The target is an aspartate aminotransferase family protein from Actinomycetota, possibly a single domain of it.

Target sequence: MEQTLAVAAGAEEAIGRLDYVEMVRPRQLSVVTFRRIGWTPQEYQEWSESLLRAHFAFVTPTRHGEETVARFAIVNPRTTREDIVAILETMA

Starting nanobody, numbered sequentially along the chain: QVQLQESGGGLVQPGGSLRLSCAASGSDLDFLMEGWYRQVPGKERELVATIFARGGTMFADSARGRFTISRGNAKNTVYLQMNNLKPEDTAVYYCWSISREDRSRPTWGQGTQVTVSS

The predicted pose of the binder on its target:
Amino acid sequence: MEQTLAVAAGAEEAIGRLDYVEMVRPRQLSVVTFRRIGWTPQEYQEWSESLLRAHFAFVTPTRHGEETVARFAIVNPRTTREDIVAILETMA
Amino acid sequence: QVQLQESGGGLVQPGGSLRLSCAASGSDLDFLMEGWYRQVPGKERELVATIFARGGTMFADSARGRFTISRGNAKNTVYLQMNNLKPEDTAVYYCWSISREDRSRPTWGQGTQVTVSS
């Protein structure tokens, strides 16, 4: 639990340094909700499918109001900050 | 209906560089993702790098920081730039792709040999 919260805080920090993503709202425990600036719902779905097909990550787009956004729910204690940064690089 | 052709493999000394190319031809060249796998004889193919439809990238840990992947807009070509090559990078490198329209199976190239040796 404590490791997943630290990784989630690191994810929030990493998103803040990138110019192509931004937080949708402040982090809630281990849940990080953010957007890829300029993406349509189709782009999120294709991205999520691509990560799954590559056996790289399971990241499912979600809704925030009427907008499709990305969400990390960091519940696996083996998830690392490097894993999160690598996922964010797939979104550039 | 997609065909992939790798080029740029060869023999290189440790510390050297190579640039692999993967040229795509045929119909349905609107790709969801493209990339590179490699295979050492007797082992399973392993992922090296992927580039996604919008330009994001993904790398195996062994390649991160040494390799880059990019797309040439003019030629439907994907490049793998490999720097600081090591003997363990010796393998057959395969390019692969998944078209956005036909997602049922990846298309694979024929492979190009990369050998890193003194």

All structures and binding outcomes described here are computed predictions, not experimental measurements.

## Step 1: M58I

The binder mutation M58I is disfavored by the calculation. In CDR2, M58 packs against target A54, F56 and T90, whereas the isoleucine variant cannot be placed on the target with confidence. Both residues are hydrophobic, so shape is the likely issue: methionine is long and flexible, while isoleucine branches next to the backbone. The starting sequence remains the working design.

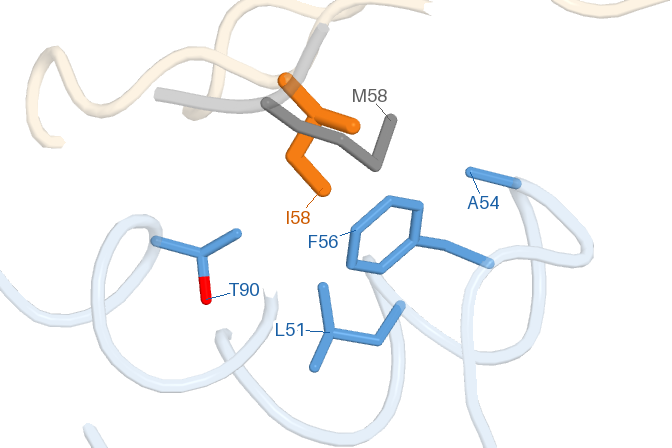
M58I near target L51, A54, F56 and T90, with the old side chain gray, the new one orange and target residues blue. The close-ups each come from a single predicted structure, whose polar contacts are dashed; only those that persist from model to model count as bonds in the text.

## Step 2: T57G

The calculation disfavors T57G. Binder T57 makes backbone-to-backbone hydrogen bonds with target E89 and T90, and with glycine no reliable pose emerges. Glycine can form the same bonds, but its flexibility may make this stretch of CDR2 harder to hold in position. Threonine stays.

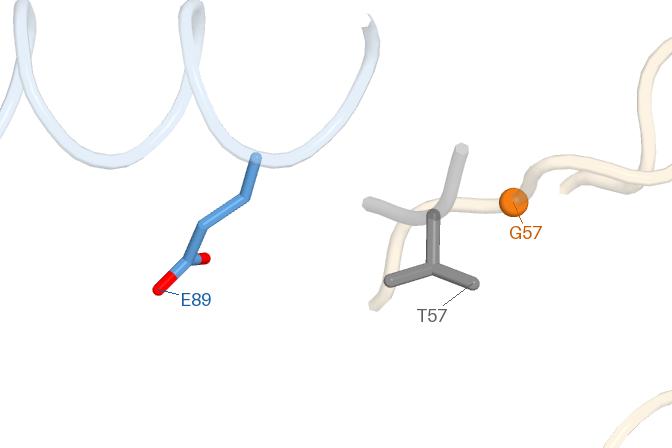
T57G beside target E89.

## Step 3: P106D

P106D, in CDR3, is favored by the calculation. The proline has no steady contact with the target, and the aspartate just grazes target R53. A negative charge near that arginine may help, although so light a contact is only a partial explanation. The mutation enters the working design.

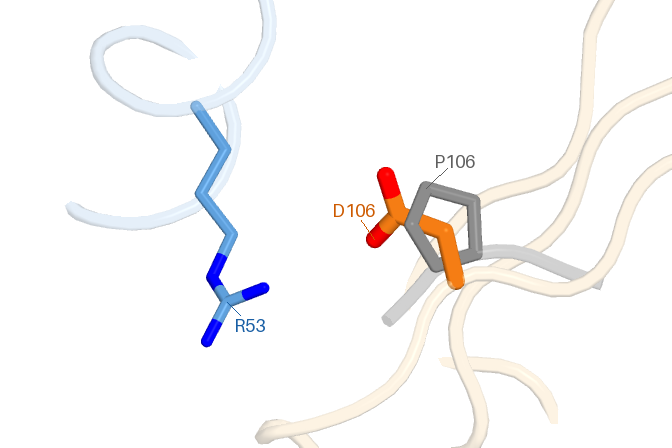
P106D with target R53.

## Step 4: L32T

With L32T, the calculation shows no clear preference. In CDR1, L32 lies against target E46 and E49, while the smaller threonine only brushes E46. Elsewhere, binder R54 loses its packing on target E43, but binder G56, M58 and D106 gain contacts with target A92, L51 and R53, respectively. These changes may offset one another, and the working design keeps leucine.

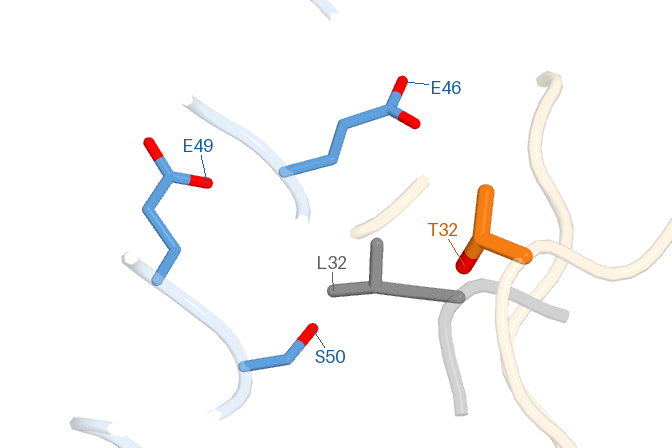
L32T near target E46, E49 and S50.

## Step 5: I98R

The calculation favors I98R. Binder I98, in CDR3, packs against target R53, and the new arginine puts a positive charge close to that positive residue, which would ordinarily be a cost.

Other contacts shift as well. Binder R54 gains a hydrogen bond to the backbone of target G38, binder G56 pairs with the backbone of target A92, and binder M58 reaches target L51. Binder F52 loses its packing on target L51 and R54 its packing on target E43, while binder R100 loses its salt bridge to target E46. The contacts give no clear reason for the gain. I98R is carried forward with P106D.

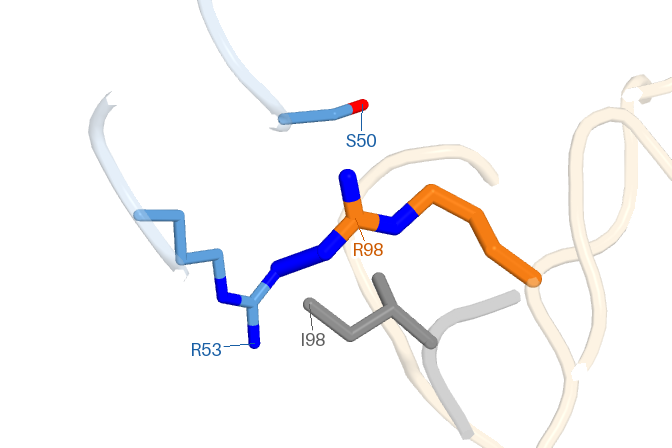
I98R near target S50 and R53.

## Step 6: R54N

R54N is strongly disfavored by the calculation. Binder R54, in CDR2, packs on target W39, forms a salt bridge with E43 and hydrogen-bonds to the G38 backbone, though it also lies near the like charge of target R36. The asparagine variant has no dependable pose, perhaps because its short side chain cannot span this surface. The working design is unchanged.

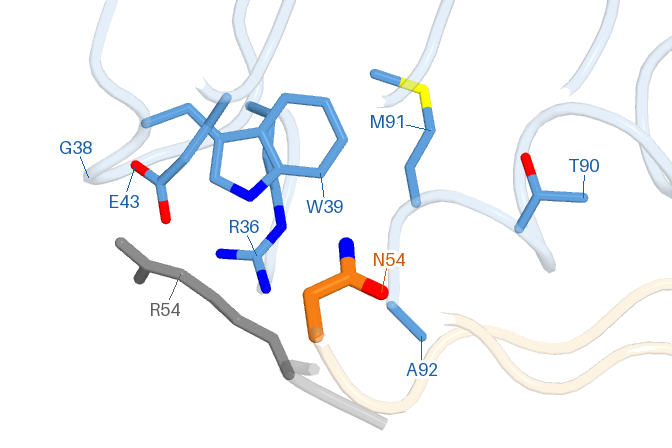
R54N among target R36, G38, W39, E43, T90, M91 and A92.

## Step 7: M58I

Tried on the design carrying I98R/P106D, M58I is strongly disfavored. Methionine now rests on target L51 as well as A54, F56 and T90, and isoleucine again leaves the placement uncertain. The same direction in two backgrounds suggests that this patch needs methionine's reach or flexibility. M58 is retained.

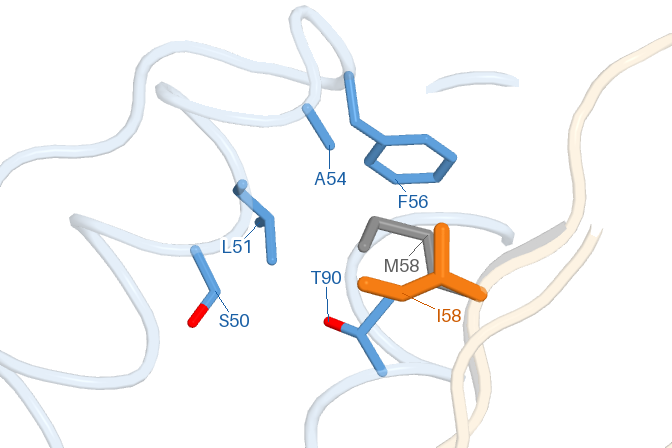
M58I laid onto the earlier design's pose, near target S50, L51, A54, F56 and T90.

## Step 8: G56A

The calculation strongly disfavors G56A. Binder G56 hydrogen-bonds, backbone to backbone, with A92 at the target's C-terminal end, and the alanine variant yields no trustworthy complex. Even a methyl group may crowd this close approach, or the loop may need a backbone conformation that suits glycine. The mutation is dropped.

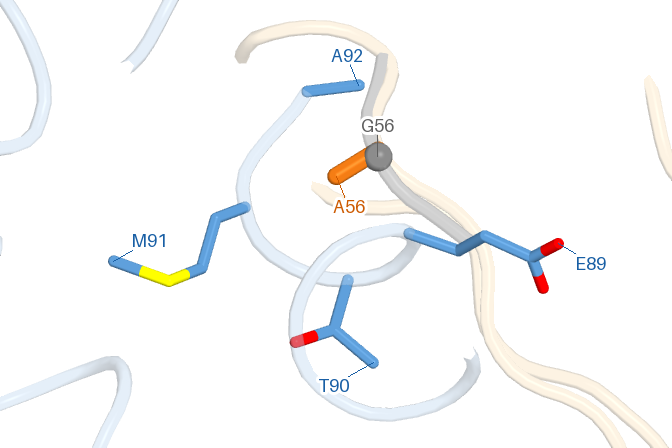
G56A laid onto the earlier design's pose, beside target E89, T90, M91 and A92.

## Step 9: G56D

G56D, too, is heavily disfavored by the calculation. In place of glycine's backbone bond to target A92, there is no settled binding mode. Since neutral alanine also fares badly, the likely problem is having a side chain at all, whatever its charge. Glycine stays.

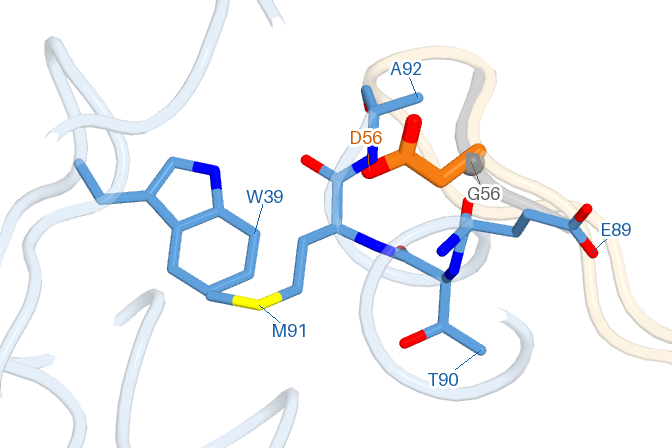
G56D laid onto the earlier design's pose, near target W39, E89, T90, M91 and A92.

## Step 10: G55I

G55I comes out strongly disfavored. Binder G55 makes only a glancing contact with target A92, yet the isoleucine variant cannot be placed confidently. That contact hardly explains the loss; a bulky, branched residue may instead distort the CDR2 turn. The working design keeps G55.

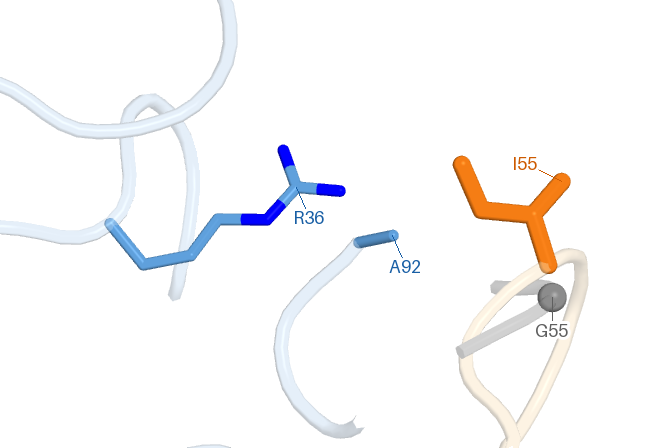
G55I laid onto the earlier design's pose, with target R36 and A92.

## Step 11: F59Y

F59Y is neither favored nor disfavored. At this CDR2 position, phenylalanine and tyrosine both make only marginal contact with target F56, so the added hydroxyl appears to have little to do. Phenylalanine is kept.

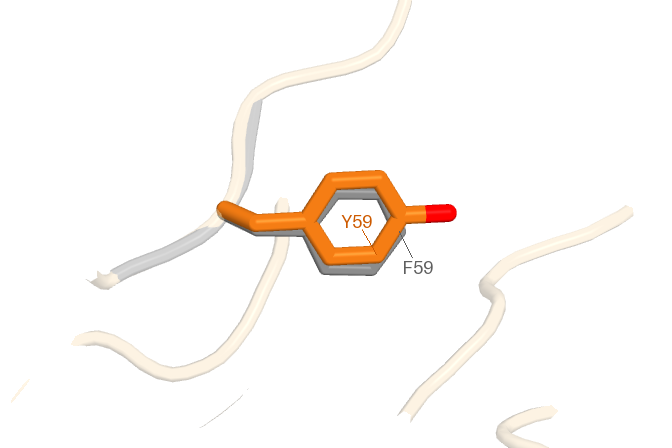
F59Y, with no target residue close enough to be drawn.

## Step 12: A53R

A53R is favored by the calculation. Neither the old nor the new CDR2 side chain holds a steady contact with the target. Binder R103 gains a backbone hydrogen bond with target R53, and binder R54 loses its bond to target G38. Positive charge may suit the acidic helix nearby, but the contacts do not establish a cause. A53R joins the working design.

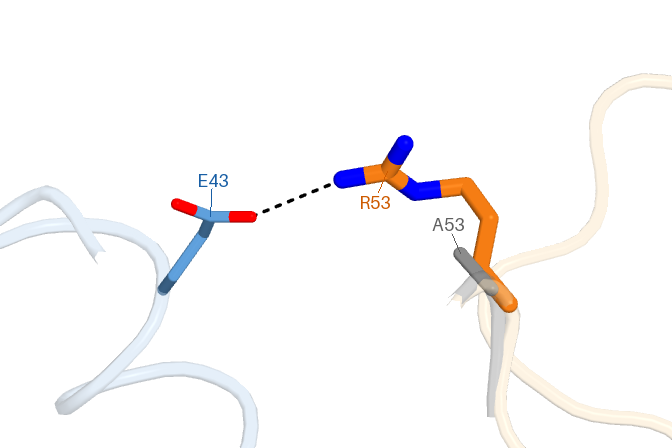
A53R near target E43.

## Step 13: R54W

The calculation strongly favors R54W. The binder's arginine packs on target W39 and pairs with E43, at the price of lying near target R36. Tryptophan packs against target W39, E43, E46 and W47 and hydrogen-bonds to the backbone of T90. Binder R53 also gains a salt bridge with target E46.

The broad indole ring probably covers this surface more fully while removing the repulsion from R36. Asparagine also removes that charge and is disfavored, so the packing seems essential to the gain. R54W is carried forward.

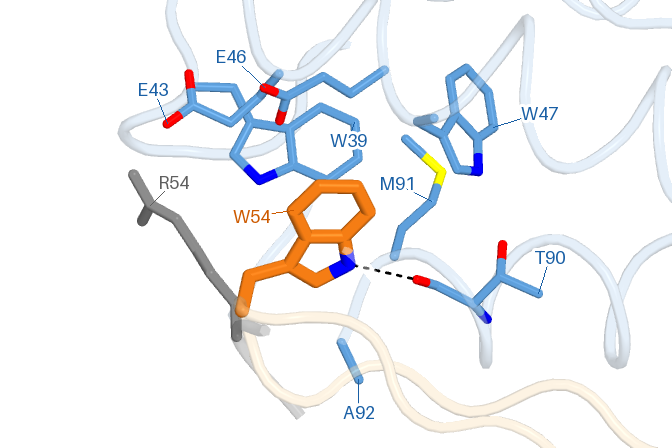
R54W among target W39, E43, E46, W47, T90, M91 and A92.

## Step 14: F52L

F52L is disfavored by the calculation. Binder F52, in CDR2, covers target S50, L51 and T90, while leucine keeps only T90. Binder W54 also loses its packing on target E43, and a new salt bridge from binder R103 to target E46 does not make up the difference. The aromatic ring seems needed to span the two target helices, and it stays.

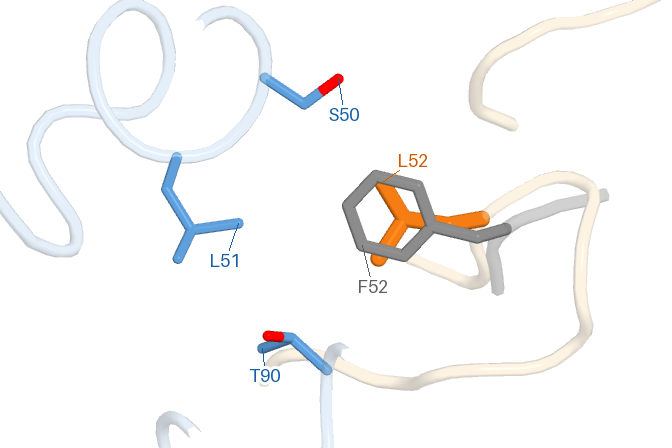
F52L against target S50, L51 and T90.

## Step 15: R53V

The binder mutation R53V leaves the calculated outcome about the same. In the working design, this arginine packs on target E43 and forms salt bridges with E43 and E46. Valine makes no lasting contact, although binder R100 gains packing on target E46. The bridges therefore appear dispensable here, perhaps because exposed charges interact nearly as well with water. Arginine is retained.

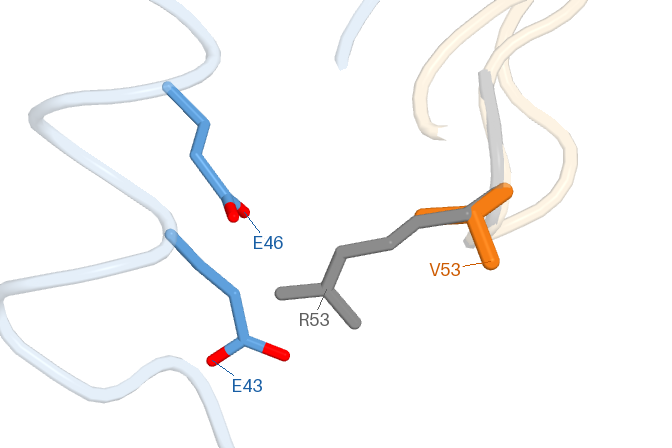
R53V near target E43 and E46.

## Step 16: R100K

The calculation is essentially indifferent to R100K. Binder R100, in CDR3, forms a salt bridge with target E46, whereas lysine only skims target Q42 and E46, and binder F52 loses its packing on target T90. Keeping a positive charge nearby may be enough. The working design keeps R100.

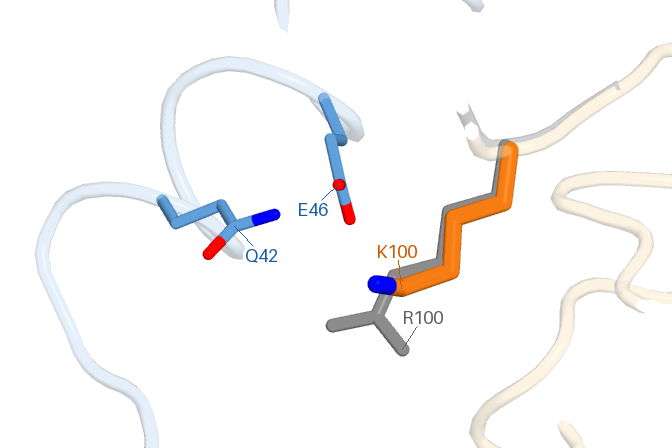
R100K near target Q42 and E46.

## The resulting design

The best design carries A53R/R54W/I98R/P106D. The calculation strongly favors it over the starting nanobody and models its interface with confidence.

Final sequence: QVQLQESGGGLVQPGGSLRLSCAASGSDLDFLMEGWYRQVPGKERELVATIFRWGGTMFADSARGRFTISRGNAKNTVYLQMNNLKPEDTAVYYCWSRSREDRSRDTWGQGTQVTVSS

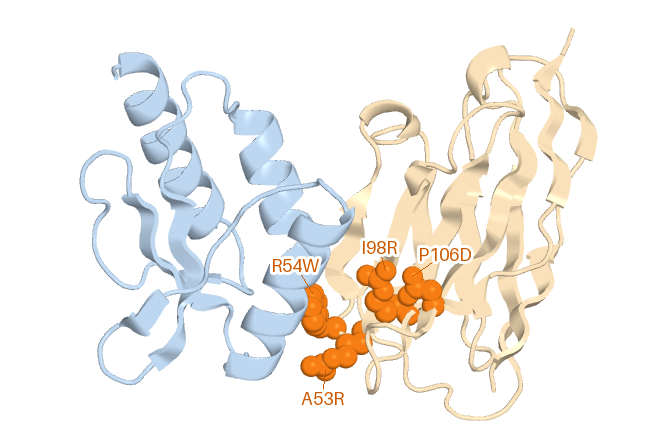
The whole final complex, with the target pale blue, the binder pale orange and the side chains that differ from the start as orange spheres.

## What this target wants

The predictions favor an interface carried by CDR2. Binder position 54 does best with tryptophan, covering target W39, E43, E46 and W47. Position 52 prefers an aromatic ring over target S50, L51 and T90, and position 58 prefers flexible methionine against target A54, F56 and T90. Glycines at 55 and 56 and threonine at 57 appear to shape the stretch whose backbone pairs with target E89, T90 and A92.

Around this core, binder arginines meet the target's glutamates: R53 with E43 and E46, R100 with E46, R103 with E49, and framework R64 with E89. Replacing binder R53 with valine or R100 with lysine has little predicted effect, as do the substitutions at binder 32 and 59. Binder R98 and D106 are favored near target R53, for less certain reasons.

The predictions argue against side chains at binder 56, bulk at 55, glycine at 57, isoleucine at 58, and smaller residues such as leucine at 52 or asparagine at 54.